# Editing a nanobody against glutaredoxin

The target was a glutaredoxin, one of a family of small redox proteins. The site spanned a helical face, the adjoining strands and nearby loops, mixing hydrophobic and charged side chains. All structures and binding effects described here were computed predictions, not measurements.

Target sequence: MPAIDIYTQPGCPYCIRAVRLLTQKGVPFNEINAPHGTPERAESTSRSGGRTTVPQIFIDNTPIGGCDDLMALERAGRLDTLLGKD

Starting nanobody: QVQLVESGGGLVQPGGSLRLSCAASRSFSGVLFAGWYRQAPGKERESVASHLLGKKIDYADSVKGRFTISRDNAKNTVYLQMNSLKPEDTAVYYCTTLYRGMTDESWGQGTQVTVSS

The two are predicted to dock like this:
């Protein structure tokens, strides 16, 4: 199973949507609380190559992007393969 | 927004080979996947081969062992090497990509592959 990390913050609607999709897929993932100004947000920014927003999603340490990018992969029919479900 | 230019299609006899190329107008540094679809007359478009996150390769069962997808990141180009071609492979072949930050896949105009004796 691939390693999946998602950086989030409380009250973030895009974070809620992204987490919901990953949960519906039934795969294990690591949710990292990363409010602005925390070391975890700085980590998310560094790992993503400078993206300062949340959510930020990583599959086997490869940056996917945010909620919209995760949704685009799902619409294209590619997300299950990336999550190791096929 | 992203232009994709396919080349390498043509007419070939059964058992022959073709190599398709697809050059993207945008660097692959942000690409989430690049791949090939095909559509035969009267049929639905189907996935043929995909290169996902630069790591994972996925093939349709009908082409496994005969087709090989590869990528040249320096040229922002994805290739499809097609060997042991069959008449059933006759279709228009389309390149597709999805980049981070884009809502939908980008598609090329397609290149015709015809396998006939």
């Amino acid at each position: 199973m691939p390693a999946i990390d998602i950086y989030t913050q409380p009250g973030c609607p895009y974070c809620i949507r992204a987490v919901r999709l990953l949960t519906q897929k039934g795969v294990p993932f690591n949710e990292i609380n990363a409010p602005h100004g925390t070391p975890e947000r700085a980590e998310s920014t560094s790992r993503s190559g400078g993206r300062t927003t949340v959510p930020q999603i990583f599959i086997d340490n490869t940056p996917i992007g945010g909620c919209d990018d995760l949704m685009a992969l799902e619409r294209a029919g590619r997300l299950d393969t990336l999550l190791g479900k096929d | 927004q992203v232009q994709l230019v396919e080349s390498g299609g043509g007419l070939v006899q059964p058992g022959g080979s073709l190599r398709l190329s697809c050059a993207a107008s945008r660097s692959f540094s942000g690409v989430l996947f690049a791949g090939w679809y095909r559509q035969a007359p009267g049929k639905e478009r189907e996935s043929v081969a995909s290169h996902l996150l630069g790591k994972k390769i996925d093939y349709a069962d009908s082409v496994k062992g005969r087709f090989t997808i590869s990528r040249d990141n320096a040229k922002n180009t994805v290739y499809l090497q097609m060997n042991s071609l069959k008449p059933e492979d006759t279709a228009v072949y389309y390149c597709t990509t999805l980049y981070r930050g884009m809502t939908d896949e980008s598609w090329g105009q397609g290149t015709q592959v015809t396998v006939s004796s």

Numbering runs sequentially along each chain, not by an antibody scheme. Edited residues are the nanobody's, and the partners they touch are the target's. Each round began from, and was compared with, the best design so far: the template.

## Round 1

The edit p.Phe33Val replaced a CDR1 ring that lay against the target's Leu73, Ala76 and Arg78. The variant was a better predicted binder and became the template. Val33 touched only Arg78, which gained a salt bridge from the nanobody's Glu105. The ring had probably crowded the arginine.

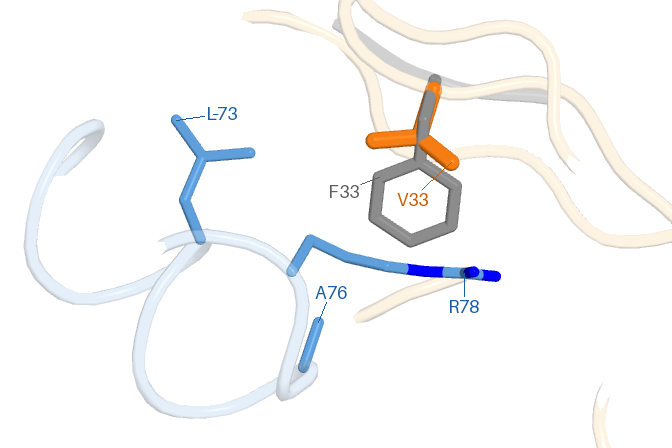
The p.Phe33Val edit near Leu73, Ala76 and Arg78, with the old side chain gray, the new one orange and target residues blue. Throughout, dashed lines are the polar contacts of just the one model drawn; some don't hold up in repeat predictions, and the text doesn't count them.

## Round 2

In CDR3, p.Thr103Asp changed a residue whose backbone hydrogen-bonded to the target's Arg75. Predicted binding was about the same, so the template stayed. Aspartate kept that bond, which needs no particular side chain.

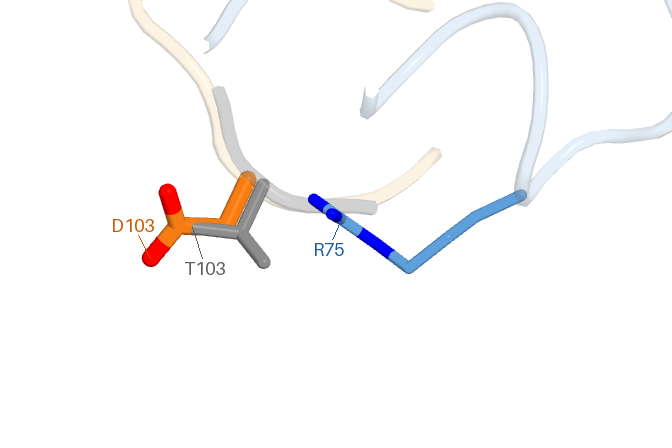
The p.Thr103Asp edit beside target Arg75.

## Round 3

Next came p.Leu32Ala + p.Ser50Arg + p.Arg100Ile + p.Thr103Asn. Leu32 had contacted Ile64 and Leu73, while Ser50 hydrogen-bonded to Arg78 and Thr103 to Arg75. Arg100 lay along Pro63 to Gly65 and Asp69, near Arg51.

This was a far poorer predicted binder, with no reliable placement on the target. Lost leucine packing and a positive charge facing Arg78 were plausible causes, though neither was isolated.

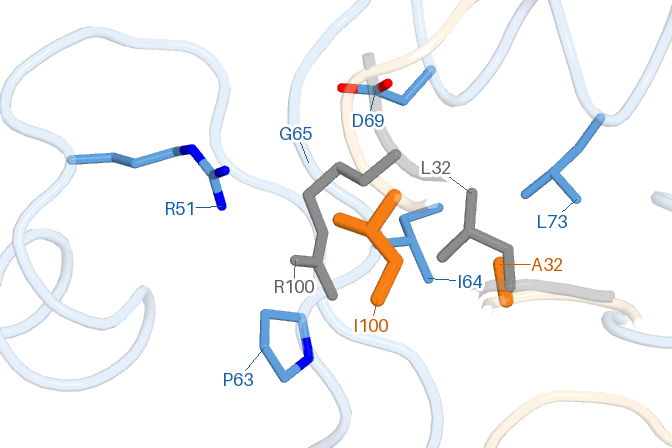
The p.Arg100Ile and p.Leu32Ala edits, overlaid on the template's pose near target Arg51, Ile64, Asp69 and Leu73.

## Round 4

With p.Ser50Asp, an acid replaced the CDR2 hydroxyl that hydrogen-bonded to the target's Arg78. The result, a better predicted binder, was carried forward. Asp50 formed a salt bridge with the arginine, so the gain likely came from adding charge attraction to an existing polar contact.

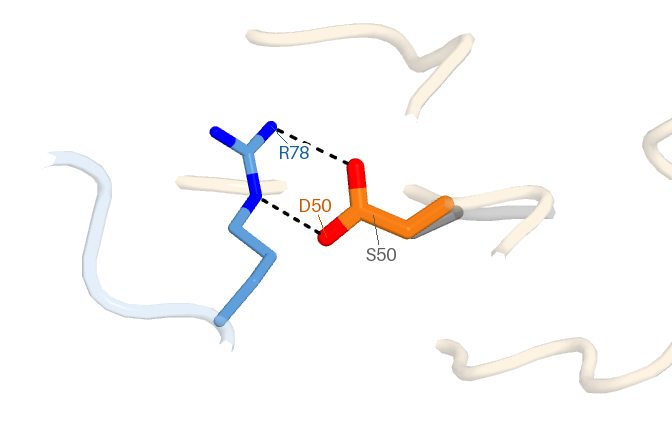
The p.Ser50Asp edit beside target Arg78.

## Round 5

The edit p.Thr103Ser removed a methyl group from the residue bonded to the target's Arg75. It made neither a better nor a poorer predicted binder and was not kept. The backbone hydrogen bond again survived, suggesting that the methyl contributed little.

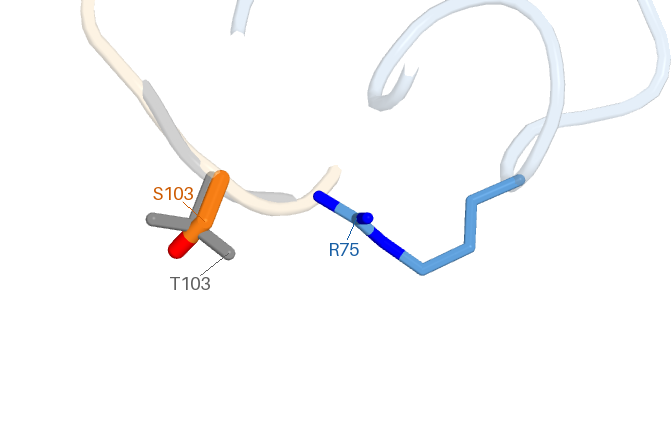
The p.Thr103Ser edit beside target Arg75.

## Round 6

This round combined p.Leu32Met + p.Leu53Ile + p.Leu98Met + p.Asp104Phe. Leu32 had rested on Ile64 and Leu73, Leu53 on Ile59, Thr62, Ile64 and Leu82, and Leu98 on Ala72 and Leu73. Asp104 had paired with Arg75.

A much poorer predicted binder resulted. Met98 kept its partners, but Met32 traded Ile64 for Asp69, Ile53 lost Ile59, and Phe104 made no stable contact. The nanobody's Lys55 also lost its hydrogen bonds to Asp60 and Thr62. Shape may have mattered as much as hydrophobicity, though no single edit could be blamed.

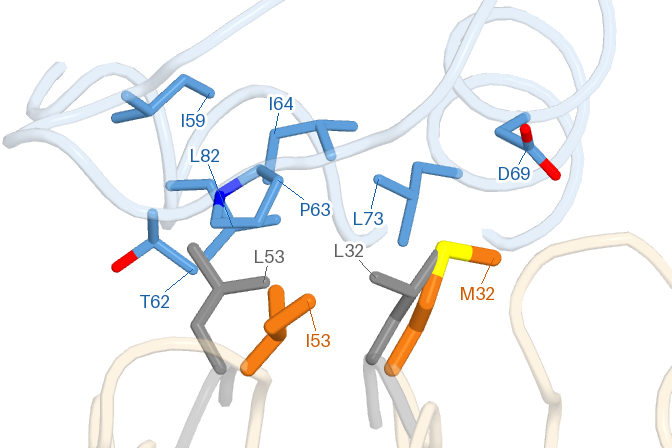
The p.Leu53Ile and p.Leu32Met edits among target Ile59, Thr62, Ile64, Asp69, Leu73 and Leu82.

## Round 7

The edit p.Asp104Asn neutralized the CDR3 acid salt-bridged to the target's Arg75. The variant was a comparable predicted binder, and the template stood. Asn104 only grazed the arginine, so the bridge seemed dispensable, perhaps because water competed for both charges.

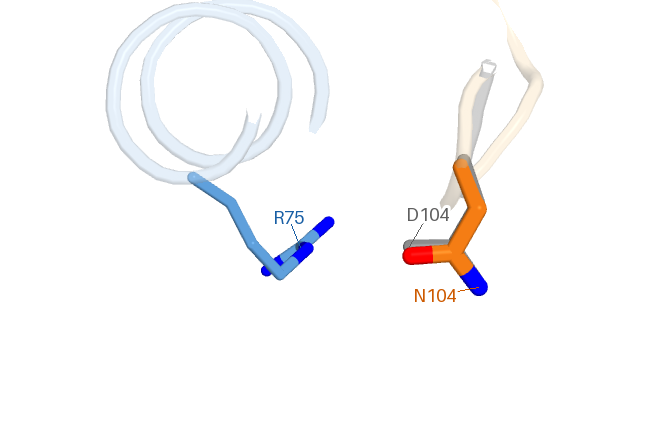
The p.Asp104Asn edit beside target Arg75.

## Round 8

CDR3 received p.Arg100Ile + p.Met102Asp + p.Thr103Asp + p.Glu105Leu. Arg100 had hydrogen-bonded to the Pro63 backbone and contacted Ile64 and Asp69, close to the like-charged Arg51. Met102 had brushed Ala72, Thr103 had bonded to Arg75, and Glu105 had touched Ala76 while pairing with Arg78.

Together they gave a better predicted binder, which became the template. Ile100 nestled against Arg51, Ile64, Gly65 and Asp69, and Leu105 kept Ala76 without the salt bridge. Asp102 stayed marginal, and Asp103 held the backbone bond. Relief of charge repulsion and more nonpolar packing may have helped, but the credit belonged to the set.

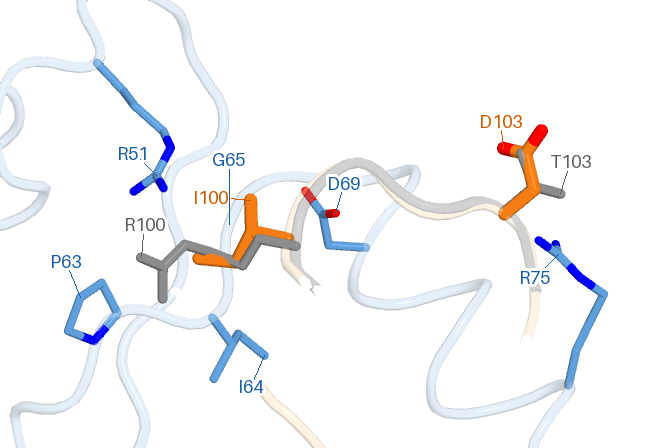
The p.Arg100Ile and p.Thr103Asp edits near target Arg51, Ile64, Asp69 and Arg75.

## Round 9

The same loop then took p.Leu98Phe + p.Ile100Tyr + p.Asp102Glu + p.Asp103Asn. Leu98 had covered Ala72 and Leu73, and Ile100 the patch between Arg51 and Asp69. Asp102 had skimmed Asp69 and Ala72, and Asp103 had bonded to Arg75.

The combination was a far poorer predicted binder. Phe98 kept its partners, and Tyr100 hydrogen-bonded to Arg51 but left Asp69. Elsewhere, the nanobody's Leu32 lost Leu73 and its Leu52 lost Arg78, suggesting that the added rings disturbed neighboring packing.

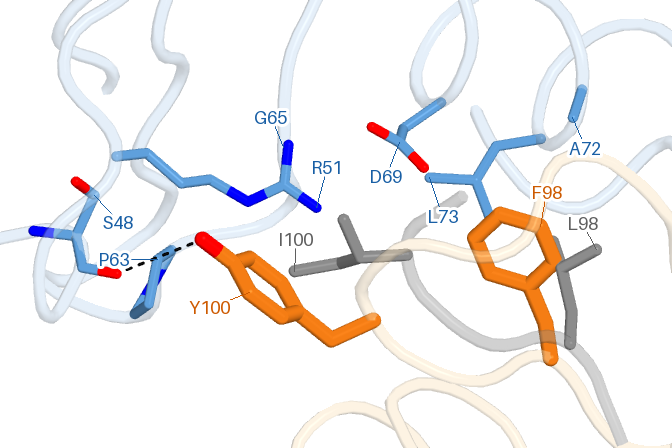
The p.Ile100Tyr and p.Leu98Phe edits near target Arg51, Pro63, Asp69, Ala72 and Leu73.

## Round 10

In CDR1, p.Val33Leu enlarged the side chain resting on the target's Arg78. Leucine made a poorer predicted binder. It still touched Arg78, which gained a hydrogen bond from the nanobody's Ser47, but Leu53 lost the target's Ile59 and Asp58 lost its Thr81. As with phenylalanine, the position seemed to suit the more compact valine.

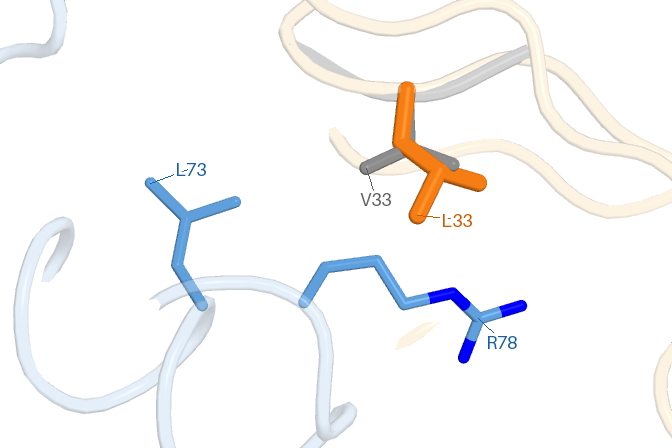
The p.Val33Leu edit near target Leu73 and Arg78.

## Round 11

The edits were p.Leu52Gln + p.Leu98Val + p.Ile100Leu + p.Asp104Thr. Leu52 had sat against Arg78, Thr81 and Leu82, Leu98 against Ala72 and Leu73, and Ile100 between Arg51 and Asp69. Asp104 had paired with Arg75.

The variant was a much poorer predicted binder whose pose remained uncertain. A polar group at 52 and a shorter side chain at 98 could each have weakened hydrophobic packing.

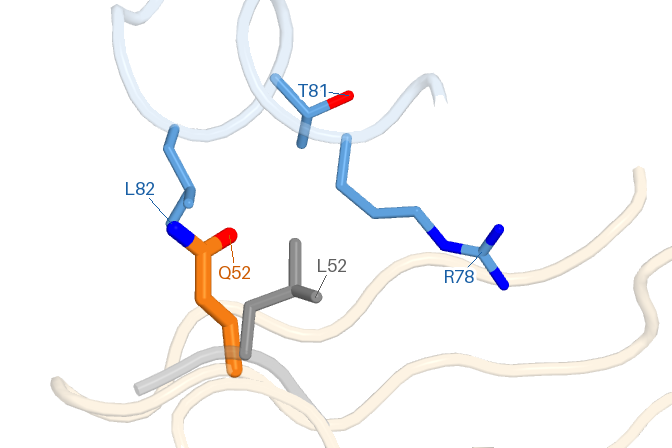
The p.Leu52Gln edit, overlaid on the template's pose near target Arg78, Thr81 and Leu82.

## Round 12

In p.Asp50Ser + p.Lys56Ile + p.Ile100Arg + p.Leu105Glu, three positions reverted to their starting residues. Asp50 had paired with Arg78, Lys56 had contacted Thr81 and bonded to its backbone, Ile100 had touched Arg51 through Asp69 in the patch described above, and Leu105 had covered Ala76.

This proved a far poorer predicted binder. Ser50 offered only a hydrogen bond, Ile56 scarcely reached Thr81 and Leu82, and Arg100 again faced Arg51. Glu105 recovered its bridge to Arg78, apparently too little to offset the rest.

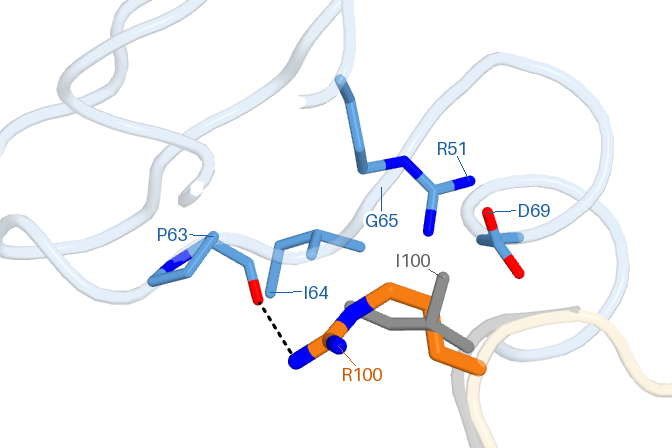
The p.Ile100Arg edit near target Arg51, Pro63, Ile64, Gly65 and Asp69.

## Round 13

The edit p.Leu98Trp put an indole where leucine had met the target's Ala72 and Leu73. The design emerged a much poorer predicted binder. Trp98 additionally reached Ala76 and Arg78, but the nanobody's Tyr37 and Leu52 lost their packing against that arginine, and its Asp58 left Thr81. The ring probably displaced more useful contacts than it made.

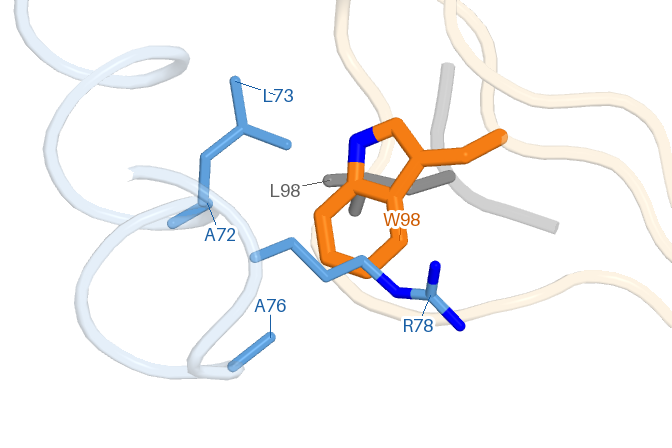
The p.Leu98Trp edit among target Ala72, Leu73, Ala76 and Arg78.

## Round 14

With p.Leu105Ala, the CDR3 side chain lying on the target's Ala76 was cut back to a methyl. That made a far poorer predicted binder. Ala105 held no lasting contact, suggesting that this position needed enough length to reach the helix, as both glutamate and leucine had.

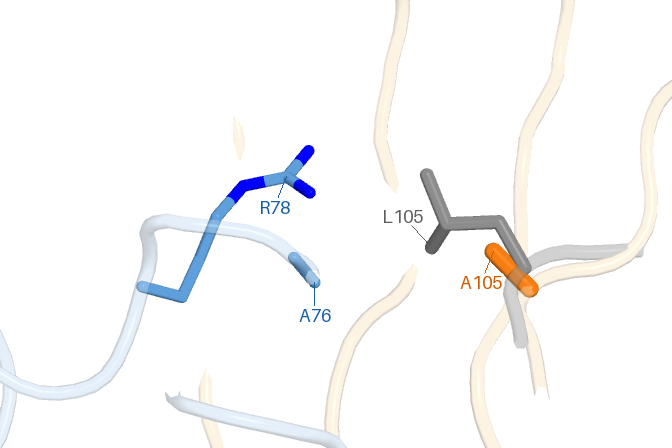
The p.Leu105Ala edit near target Ala76 and Arg78.

## Round 15

Here the edits were p.Leu52Arg + p.Leu98His + p.Asp103Ser + p.Leu105Tyr. Leu52 had contacted Arg78, Thr81 and Leu82, Leu98 had met Ala72 and Leu73, and Leu105 had covered Ala76. Asp103 had bonded to Arg75.

The variant, a much poorer predicted binder, could not be placed with confidence. Serine at 103 had been harmless earlier, so suspicion fell on the leucine replacements, including a positive charge beside the target's Arg78.

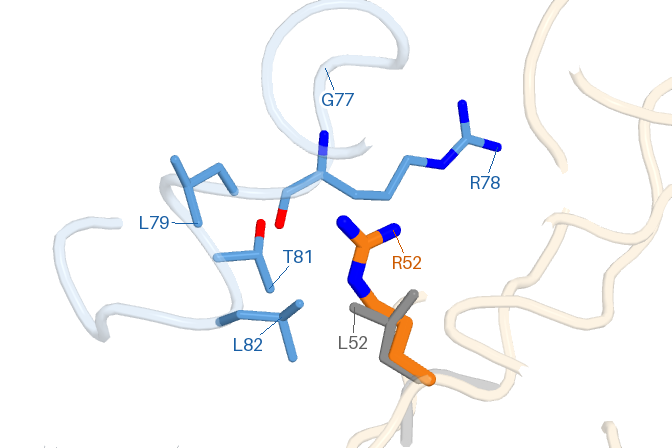
The p.Leu52Arg edit, overlaid on the template's pose near target Arg78, Thr81 and Leu82.

## Round 16

On its own, p.Leu52Ala shortened the CDR2 residue spanning the target's Arg78, Thr81 and Leu82. The outcome was a far poorer predicted binder. Ala52 retained only Leu82. Although the nanobody's Asp50 now packed against Arg78, its Tyr37 no longer did, and its Asp58 lost Thr81. Leucine's nonpolar bulk appeared to hold this region together.

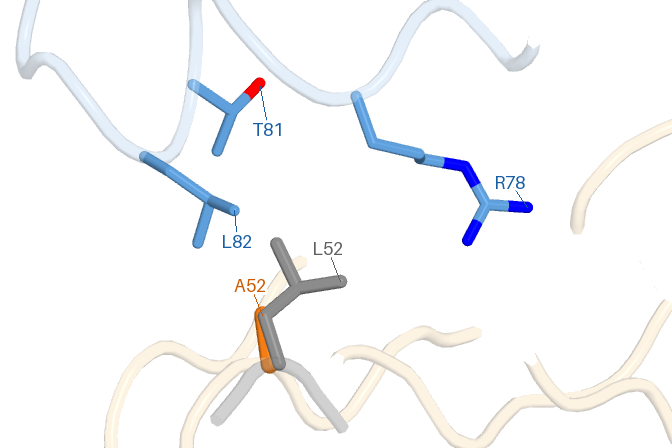
The p.Leu52Ala edit near target Arg78, Thr81 and Leu82.

## Round 17

This variant carried p.Lys55Arg + p.Lys56Ile + p.Ile100Arg + p.Asp102Glu. Lys55 had hydrogen-bonded to Thr62 and the Asp60 backbone, and Lys56 to the Thr81 backbone. Ile100 had lain between Arg51 and Asp69, while Asp102 grazed Asp69 and Ala72.

It was a poorer predicted binder. Arg55 gained a salt bridge with Asp60, but Ile56 lost the Thr81 bond, Arg100 sat near Arg51, and Glu102 hardly engaged. The lost bond and renewed repulsion may have outweighed the bridge.

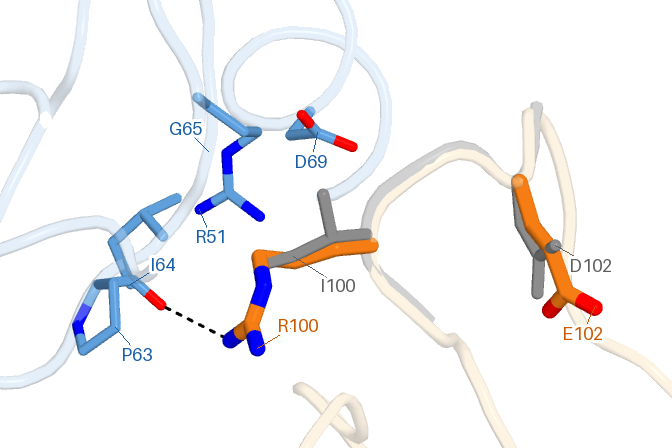
The p.Ile100Arg and p.Asp102Glu edits near target Arg51, Pro63, Ile64 and Asp69.

## Round 18

The set p.Leu52Glu + p.Lys55Arg + p.Tyr99Phe + p.Asp102Ser touched CDR2 and CDR3. Leu52 had leaned on Arg78, Thr81 and Leu82, and Lys55 had bonded to Asp60 and Thr62. Tyr99 and Asp102 had only brushed Asp69, the latter also Ala72.

A far poorer predicted binder followed, with no dependable pose. Losing Leu52 was the likeliest cause, since every variant lacking it had fared badly, though glutamate was never tested alone.

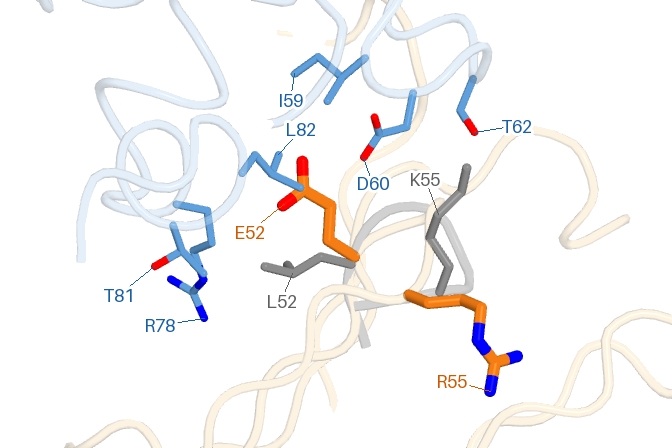
The p.Leu52Glu and p.Lys55Arg edits, overlaid on the template's pose near target Asp60, Thr62, Arg78, Thr81 and Leu82.

## The final design

The round 8 template was the best overall, carrying p.Phe33Val + p.Ser50Asp + p.Arg100Ile + p.Met102Asp + p.Thr103Asp + p.Glu105Leu. It was a far better predicted binder than the start, with a confidently modelled interface.

Final nanobody: QVQLVESGGGLVQPGGSLRLSCAASRSFSGVLVAGWYRQAPGKERESVADHLLGKKIDYADSVKGRFTISRDNAKNTVYLQMNSLKPEDTAVYYCTTLYIGDDDLSWGQGTQVTVSS

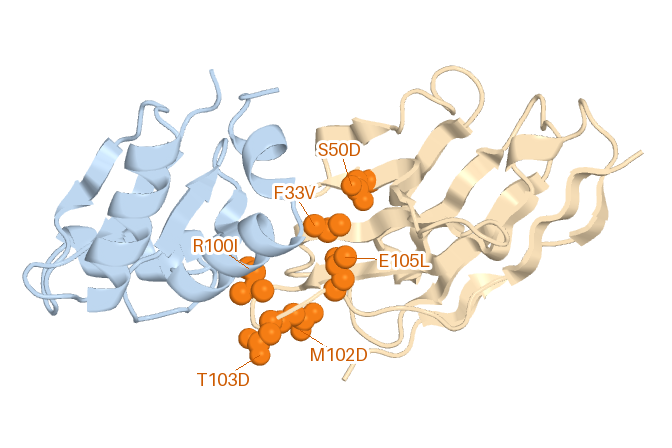
The final complex, with the target pale blue, the nanobody pale orange and side chains differing from the start as orange spheres.

## What this target wants

The predictions favored surrounding the target's Arg78 with an acid at nanobody position 50, a compact valine at 33, and the original Tyr37 and Leu52. They also favored leucine at 98 over the target's Ala72 and Leu73, and a side chain at 105 long enough to reach Ala76.

On thinner evidence from combined edits, they favored keeping the nanobody's Leu32, Leu53 and Lys56, and placing isoleucine at 100 beside the target's Arg51. Position 103 worked through its backbone and accepted threonine, serine or aspartate, while the charge at 104 was optional.

The predictions argued against extra bulk at 33 or 98 and against trimming 52 or 105 to alanine. More tentatively, they disfavored polar residues at 52 and positive charges facing the target's Arg78 or Arg51.